Nanobody substitutions against an acyl carrier protein

The surface this nanobody covers, on an acyl carrier protein from Verrucomicrobiota, is mostly loop, with short stretches of helix. It mixes hydrophobic side chains, prolines and glycines with several acidic residues and some arginine. Every structure and outcome here comes from computational prediction, and none has been measured at the bench.

The target sequence: MTNLLVTYDELRSLLVECCMLRIPIESIGEETPFFGPDGIGLDSIDALQLTAELERRYGVTIREPEEARKALENLSTLRAWLLAQQSLEGK

The starting nanobody: QVQLQESGGGLVQAGGSLRLSCAASGRTDSIYYSGWFRQAPGKEREFVAAVIGRGGYTYNADSVKGRFTISRDNAKNTVSLQMNSLKPEDTAVYYCAALTGASSRSGGYDYWGQGTQVTVSS

Predicted structure:
Amino acid sequence: MTNLLVTYDELRSLLVECCMLRIPIESIGEETPFFGPDGIGLDSIDALQLTAELERRYGVTIREPEEARKALENLSTLRAWLLAQQSLEGK
Amino acid sequence: QVQLQESGGGLVQAGGSLRLSCAASGRTDSIYYSGWFRQAPGKEREFVAAVIGRGGYTYNADSVKGRFTISRDNAKNTVSLQMNSLKPEDTAVYYCAALTGASSRSGGYDYWGQGTQVTVSS
């Protein structure tokens, strides 16, 4: 039984704190891209900080660059990835 | 430098509609975030809607979802907020905001308009 539910607001806070975002956290949509000119505009340093912070807070490890690319597309993909990690751990 | 000018506020009856506009001037080519915020008397400023990036991704606060629509016209350097099915609780001063820069680590600035009053009577 897991007692850790990951919310979008929790992940918004993580992004702002981890990446020192200037965007108000309330304006980050669930499918707003993290990277690239069409989204928030995070860079490779932000990606490293995100992976480190995810490990610190949730005990998860992104093992390969391709896994990072899929998990870190937007809030929705990140939340789904985290919940999948917690579900496996709870078995 | 960026200057923002809101327009379109006013008095409207409940159930009515208003369209707010925010005209940007100056060095507008580096704007990557445009948003609307509102502040009612005695309350904190709250987020209403935003459009982010060149792709124009939009997000609305839950309280206005389905009633308000943010849109952007890059040729005119304007951002609009279409407000439908207005309620008395939508009464507030509405502010336009813009952020410049390319990423969280690049230098940049936030710019705000002076605000436009929206009053919804029952």
């Amino acid at each position: 039984m897991t007692n850790l539910l990951v919310t979008y607001d929790e992940l918004r806070s993580l992004l702002v704190e981890c990446c020192m975002l200037r965007i108000p956290i309330e304006s980050i949509g669930e499918e707003t891209p993290f990277f690239g000119p069409d989204g928030i505009g995070l860079d490779s340093i932000d990606a490293l900080q995100l992976t480190a912070e995810l490990e610190r807070r949730y005990g998860v490890t992104i093992r390969e660059p391709e896994e990072a690319r899929k998990a870190l597309e937007n809030l929705s993909t990140l939340r789904a990835w985290l919940l999948a990690q917690q579900s496996l751990e709870g078995k | 430098q960026v200057q923002l000018q809101e327009s379109g506020g006013g008095l409207v009856q409940a159930g009515g509609s208003l369209r707010l506009s925010c005209a940007a001037s100056g060095r507008t080519d580096s704007i990557y975030y445009s948003g609307w915020f509102r502040q009612a008397p005695g309350k904190e400023r709250e987020f209403v809607a935003a459009v982010i990036g060149r792709g124009g991704y939009t997000y609305n606060a839950d309280s206005v979802k389905g009633r308000f629509t943010i849109s952007r016209d890059n040729a005119k350097n304007t951002v609009s907020l279409q407000m439908n099915s207005l309620k008395p609780e939508d009464t507030a001063v509405y502010y336009c905001a813009a952020l410049t820069g390319a990423s969280s680590r690049s230098g940049g600035y936030d710019y705000w308009g002076q605000g436009t009053q929206v009053t919804v009577s029952s």

Numbering runs straight along each chain and follows no antibody scheme. Each round makes substitutions in the running best and is compared with it. We begin with the starting nanobody, which has no reliable modelled placement on the target.

Round 1 makes Ile52Thr in CDR2 and Leu99Asp in CDR3, where neither original residue has contacts we can trust. The variant is predicted to bind worse and is dropped. It also lacks a dependable pose, so the structure offers no explanation.

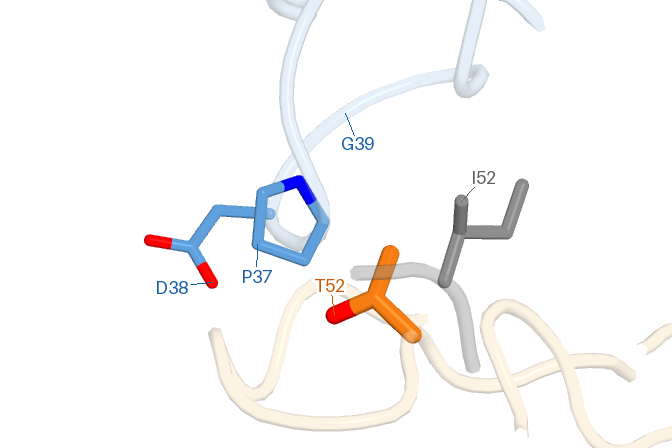
Ile52Thr near the target's Pro37, Asp38 and Gly39, with the old binder overlaid on the new pose (old side chain gray, new one orange, target residues blue). Only one of the repeated predictions is pictured each time, with dashes for its possible hydrogen bonds; the description keeps to bonds found in a majority of the models.

Round 2 tries Tyr59Gln in CDR2 and Ser104Leu in CDR3, again with no known contacts beforehand. This design is predicted to bind far better and becomes the running best. A definite pose appears, with Gln59 against the target's Ser27, Ile28 and Gly29. Leu104 rests on the target's Met20 and Arg22 and forms a backbone hydrogen bond with Met20. A slimmer polar residue and a new hydrophobic one plausibly suit these patches, but their contributions cannot be separated.

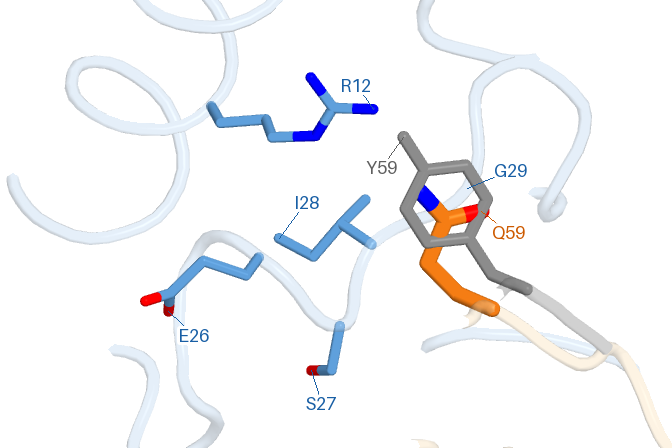
Tyr59Gln beside the target's Glu26, Ser27, Ile28 and Gly29.

Round 3 pairs Tyr33Ile in CDR1 with Gln59Tyr. Tyr33 lies against the target's Ile23, Pro24 and Ser27, and Gln59 against its Ser27 to Gly29 stretch. Predicted binding is far worse, and the pair is discarded. The pose is lost even though Leu104 remains. Restoring a ring at 59 may be responsible, although position 33 changes too.

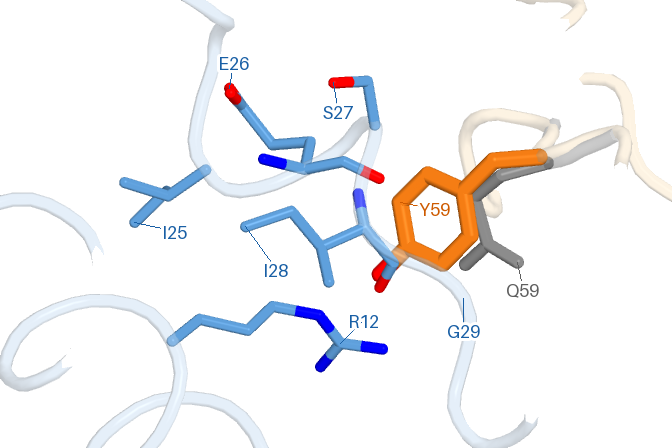
Gln59Tyr overlaid on the earlier pose, near the target's Glu26 through Gly29.

Round 4 is Ser106Glu, at a CDR3 residue with no consistent contact with the target. The variant is predicted to bind better, so Glu106 is carried forward. The glutamate makes no lasting contact either, which leaves the gain unexplained.

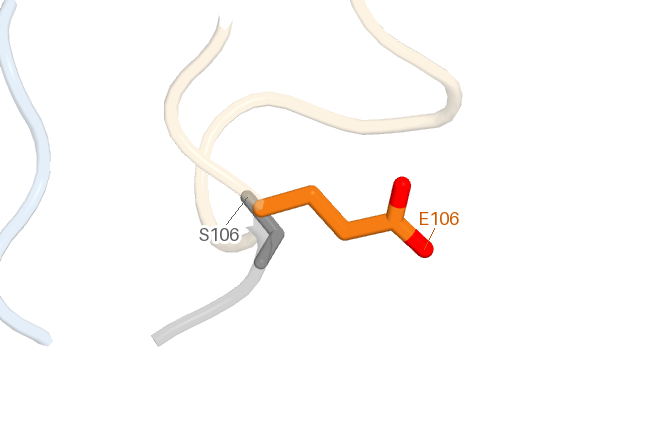
Ser106Glu, with no target residue near enough to draw.

Round 5 combines Ile52Trp and Arg54Ser in CDR2. Ile52 only grazes the target's Ile23, Ser27, Asp38 and Gly39, while Arg54 leans on its Pro37 and shares a backbone hydrogen bond with it. The pair is predicted to bind worse and is not kept. Trp52 reaches the target's Ile23, Ile28, Thr32, Gly39 and Ile40 and bonds to the Ser27 backbone, and Ser54 hydrogen bonds to Asp38. However, the nanobody's Gly55 and Tyr57 lose contact with Asp38, suggesting that CDR2 shifts.

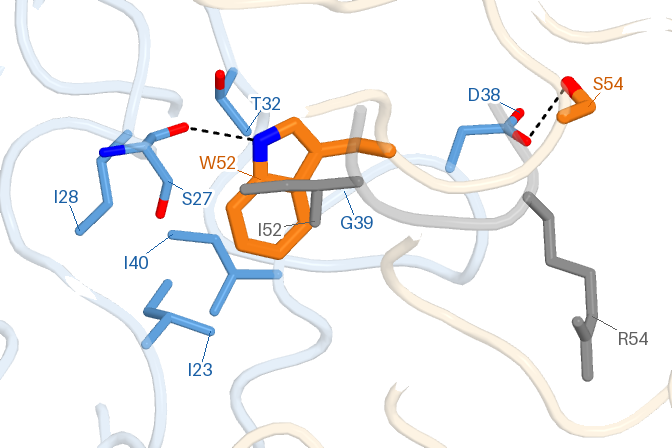
Ile52Trp and Arg54Ser among the target's Ile23, Ser27, Thr32 and Asp38 to Ile40.

Round 6 puts Ile52Tyr alone at that lightly touching position. Binding is predicted to be worse, and the running best stands. Tyr52 meets the target's Ile23, Thr32 and Gly39 and hydrogen bonds to Ser27. Meanwhile the nanobody's Arg54 lets go of Pro37, and its Gly55 loses the backbone bond to Asp38. With these neighbours, the ring may cost the loop more than it adds.

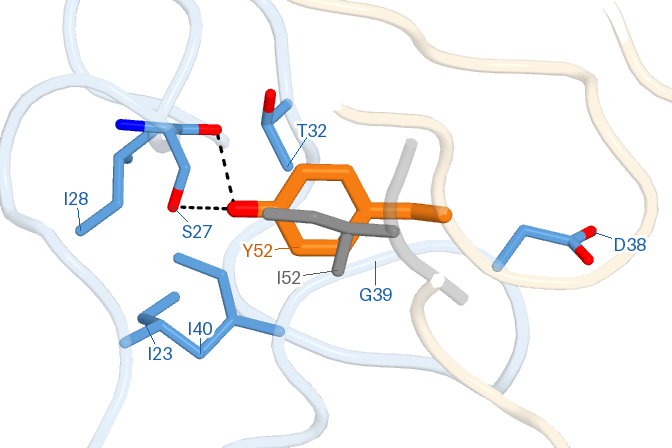
Ile52Tyr with the target's Ile23, Ser27, Thr32 and Gly39.

Round 7 turns to CDR1 with Tyr32Leu. Tyr32 hydrogen bonds to the backbone of the target's Pro37 and Gly39 and sits against Gly39. The leucine version is predicted to bind worse and is set aside. Leu32 merely brushes the target's Gly39 and Ile40, and its side chain cannot donate a hydrogen bond, which is the likely problem.

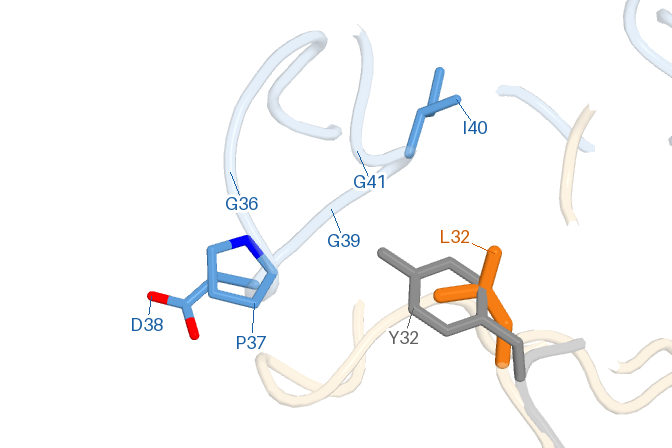
Tyr32Leu beside the target's Gly36 to Gly41 loop.

Round 8 replaces the same backbone-bonding tyrosine through Tyr32Arg. The variant is predicted to bind about as well, and Tyr32 stays. Arg32 hydrogen bonds to the backbone of the target's Ile40. Taken with the leucine result, this suggests that a long donor matters more here than a ring.

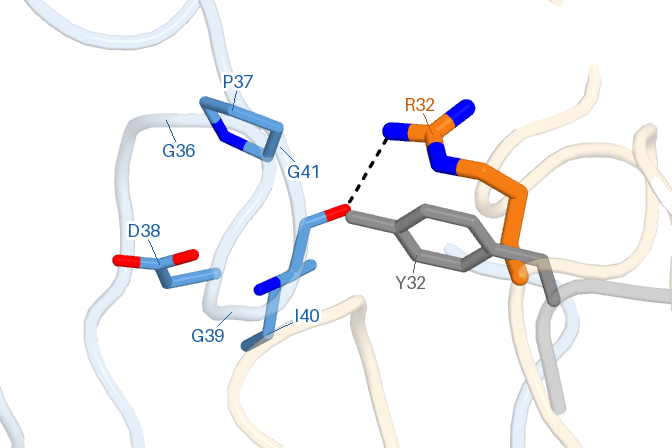
Tyr32Arg facing the target's Gly36 to Gly41 loop.

Round 9 makes Tyr57Ile, Gln59Phe, Gly108Glu and Asp110Tyr. Tyr57 covers the target's Glu31, Thr32, Pro33 and Asp38, and Gln59 its Ser27 to Gly29. In CDR3, the Gly108 backbone hydrogen bonds to the target's Arg22, with which Asp110 forms a salt bridge. The set is predicted to bind far worse and is rejected. No credible pose survives. A ring at 59 again accompanies the collapse, but any of these changes could contribute.

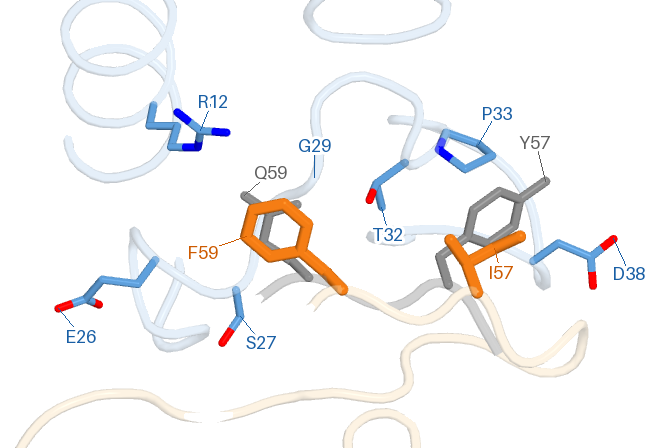
Gln59Phe and Tyr57Ile near the target's Ser27, Gly29, Thr32, Pro33 and Asp38.

Round 10 introduces Tyr32Phe, Tyr33Phe, Gly55Phe and Tyr57Phe. Tyr32 bonds to the target's Pro37 and Gly39 backbone, Tyr33 contacts its Ile23 and Ser27, Gly55 shares a backbone bond with its Asp38, and Tyr57 covers Glu31 to Pro33 and Asp38. Predicted binding is far worse, so none is retained. The placement becomes uncertain. Losing the hydroxyl at 32 and crowding the glycine site are both plausible causes.

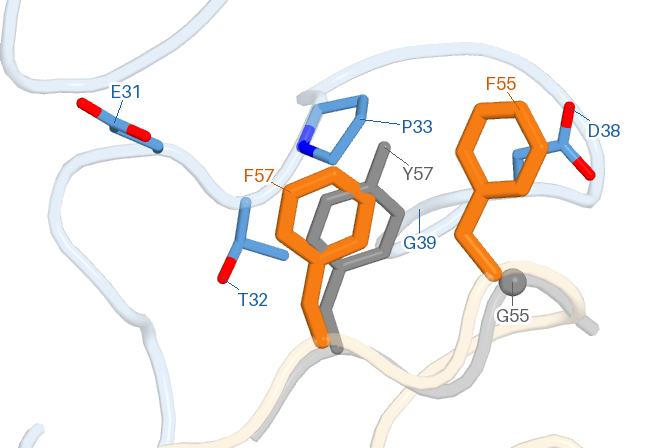
Tyr57Phe and Gly55Phe by the target's Glu31 to Pro33, Asp38 and Gly39.

Round 11 brings together Tyr32Arg, Ile52Tyr, Arg54Ser and Arg105Lys. Beforehand, Tyr32 bonds to the target's Pro37 and Gly39 backbone, Ile52 makes only glancing contacts, Arg54 holds Pro37, and Arg105 in CDR3 forms salt bridges with the target's Asp43 and Asp46. The combination is predicted to bind better and takes over as the running best.

Arg32 preserves the tyrosine's backbone bonds, Tyr52 hydrogen bonds to the target's Ser27, and Ser54 grips Asp38 through backbone and side chain. Lys105 keeps the salt bridges and adds a backbone bond to Arg22. Neither Arg32 nor Tyr52 helps alone, so context seems to matter. Perhaps Ser54 anchors the loop in a way that suits tyrosine, though it does not rescue tryptophan in round 5.

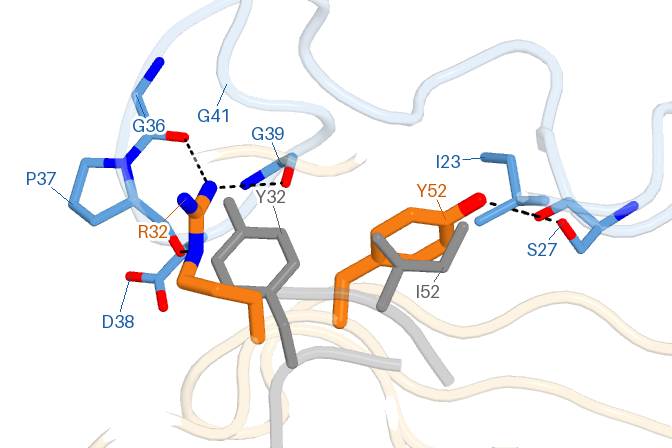
Ile52Tyr and Tyr32Arg with the target's Ile23, Ser27 and Pro37 to Gly39.

Round 12 is the reversal Tyr52Ile, removing a ring that touches the target's Ile23, Thr32 and Gly39 and hydrogen bonds to Ser27. It is predicted to bind worse, so Tyr52 remains. Ile52 reaches only Thr32 and Gly39, and the nanobody's Tyr33 also loses its bond to Ser27. Tyrosine thus helps in this background, unlike in round 6, probably by engaging Ser27.

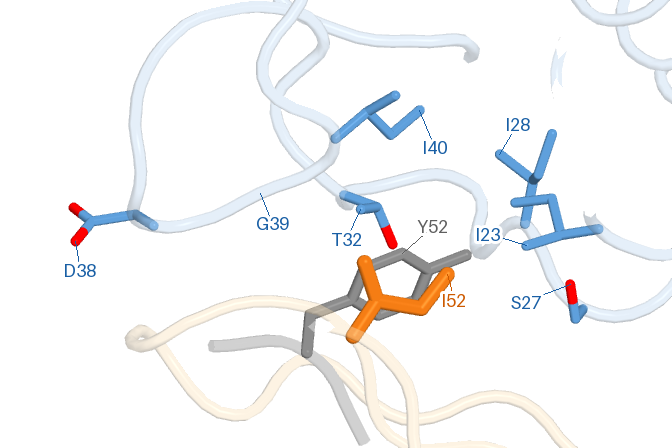
Tyr52Ile among the target's Ile23, Ser27, Thr32 and Gly39.

Round 13 changes CDR3 with Leu99Arg, Leu104Val, Glu106Asp and Gly108Asp. Leu99 rests against the target's Arg22, which Gly108 skims. By now Leu104 shares a backbone bond with Arg22 and contacts Ile23 and Ile40, while Glu106 lies on Met20 and bonds to its backbone. This variant is predicted to bind far worse and is abandoned. Arg99 bonds to the target's Arg22 backbone, Val104 moves its backbone bond to Ile40, and neither aspartate holds a contact. Losing Met20 or putting like charges together could each hurt.

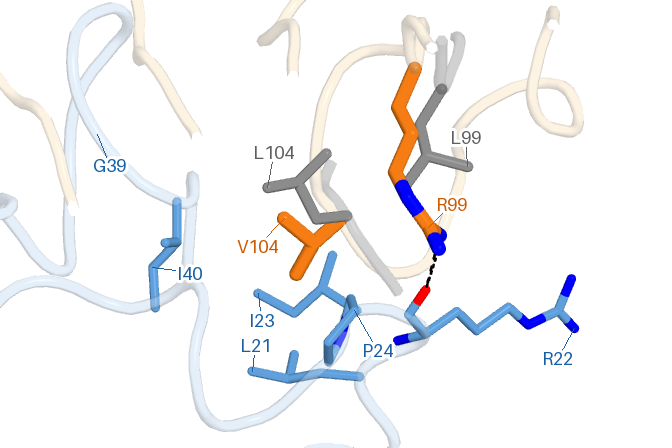
Leu104Val and Leu99Arg near the target's Leu21 to Pro24 and Ile40.

Round 14 tests Tyr109Ala, at a CDR3 residue that scarcely meets the target's Arg22. Predicted binding is essentially unchanged, and the running best stands. The backbones of Ala109 and Gly108 now hydrogen bond to Arg22, so the ring seems dispensable or its loss is offset.

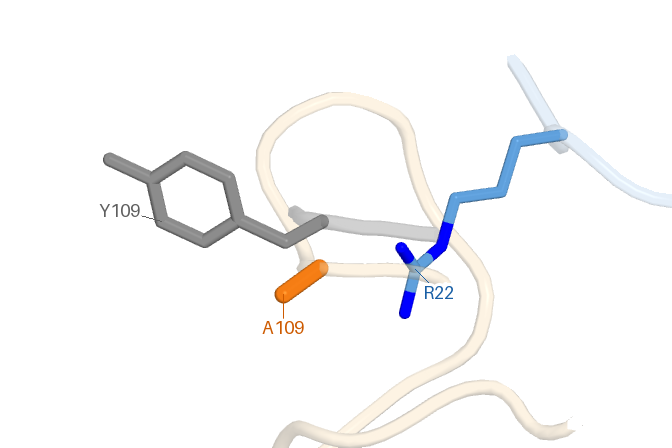
Tyr109Ala next to the target's Arg22.

Round 15 tries Tyr109Phe at the same marginal contact. It is predicted to bind much the same and is not adopted. Phe109 grazes the target's Arg22 just as tyrosine does, so the hydroxyl appears to add little.

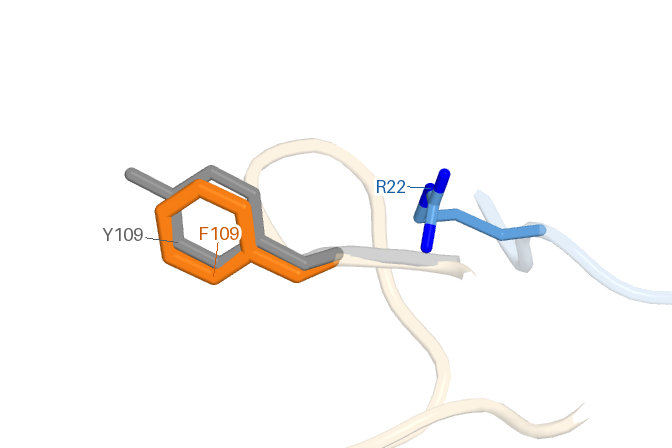
Tyr109Phe next to the target's Arg22.

Round 16 makes Asp110Trp, where the aspartate now only brushes the target's Arg22. There is no clear change in predicted binding, and Asp110 stays. Trp110 hydrogen bonds to the Arg22 backbone, but a bond at the rim may gain little over one to water.

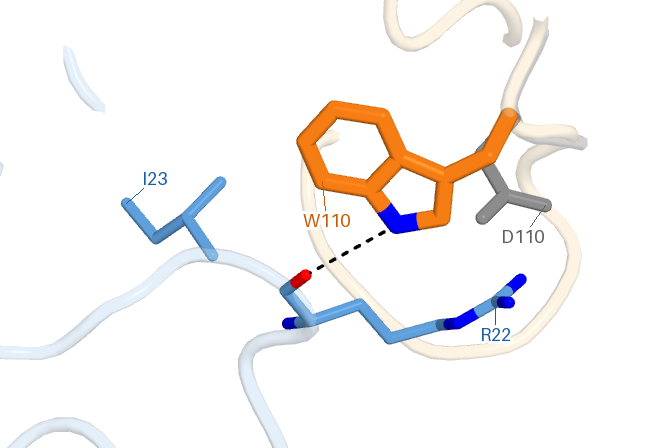
Asp110Trp beside the target's Arg22 and Ile23.

Round 17 is Ser103Asp, at a CDR3 serine in faint contact with the target's Ile40 and Gly41. The variant is predicted to bind about equally and is passed over. Asp103 finds no stable partner. The nanobody's Asp110 regains its salt bridge with Arg22 while Lys105 loses the one with Asp43, and these may cancel.

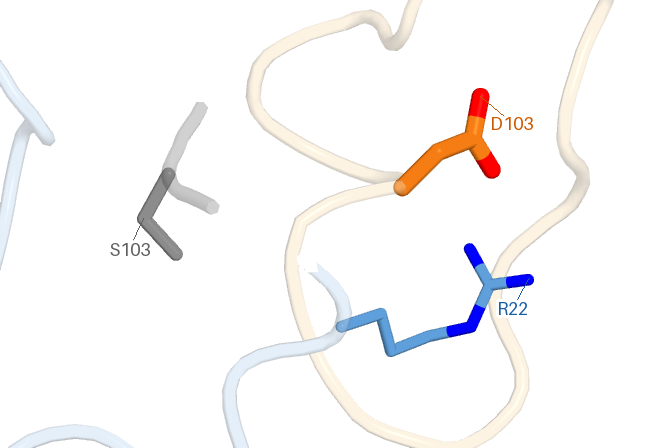
Ser103Asp with the target's Arg22, the old binder overlaid on the new pose.

Round 18 makes Tyr33Ile alone. Tyr33 lies against the target's Ile23 and Ser27 and hydrogen bonds to Ser27. The change is predicted to bind better and is kept. Ile33 hardly reaches Ile23, but the nanobody's Tyr52 and Arg32 now engage the target's Ile40, and Leu104 gains Leu21, while Tyr52 and Leu104 leave Ile23. The smaller residue may let its neighbours resettle. This also points toward Tyr59 as the trouble in round 3, although the background differs.

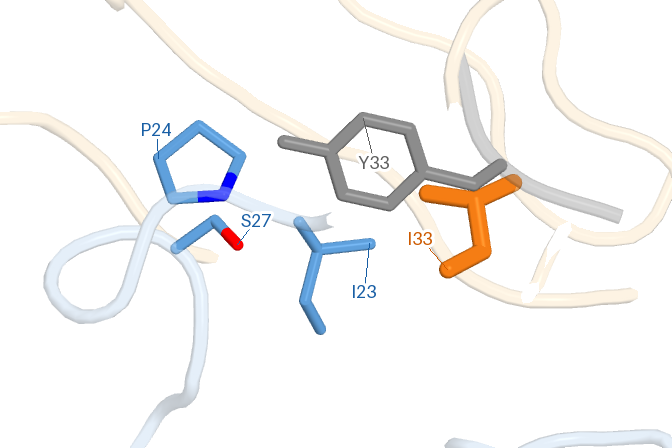
Tyr33Ile near the target's Ile23, Pro24 and Ser27.

That design is the best overall, with a confidently modelled interface, and it is predicted to bind far better than the start. It carries Tyr32Arg, Tyr33Ile, Ile52Tyr, Arg54Ser, Tyr59Gln, Ser104Leu, Arg105Lys and Ser106Glu.

The final nanobody: QVQLQESGGGLVQAGGSLRLSCAASGRTDSIRISGWFRQAPGKEREFVAAVYGSGGYTQNADSVKGRFTISRDNAKNTVSLQMNSLKPEDTAVYYCAALTGASLKEGGYDYWGQGTQVTVSS

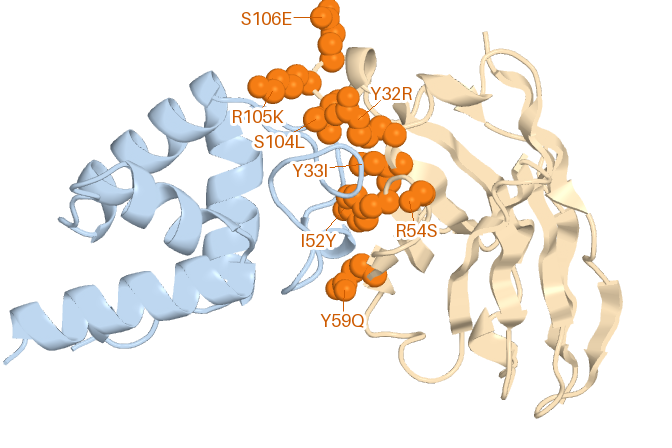
The whole final complex, with the target pale blue, the nanobody pale orange and side chains that differ from the start as orange spheres.

For this target, the predictions favor hydrogen bonds to exposed backbone, supported by hydrophobic contact. Nanobody position 32 wants a long donor, arginine or tyrosine, aimed at the target's Pro37 to Ile40 loop. In CDR2, the favored set is Tyr52 bonding to the target's Ser27 backbone, Ser54 holding Asp38, Tyr57 covering Glu31 to Pro33, and Gln59 lying along Glu26 to Gly29. Alongside that set, position 33 does better as isoleucine than as tyrosine.

In CDR3, the models favor leucine at 104 against the target's Leu21 and Ile40, a positive charge at 105 for its Asp46, and glutamate at 106 for reasons that remain unclear. The framework's Phe37 and Phe47, never varied, cover the target's Pro24, with Phe47 extending to Glu26 and Ser27. Positions 103, 109 and 110 are indifferent to the changes tried.

The predictions argue against leucine at 32 and against a large ring at 52 without suitable neighbours. Aromatics at 59 and bulk at 55 also look risky, though both are seen only alongside other changes.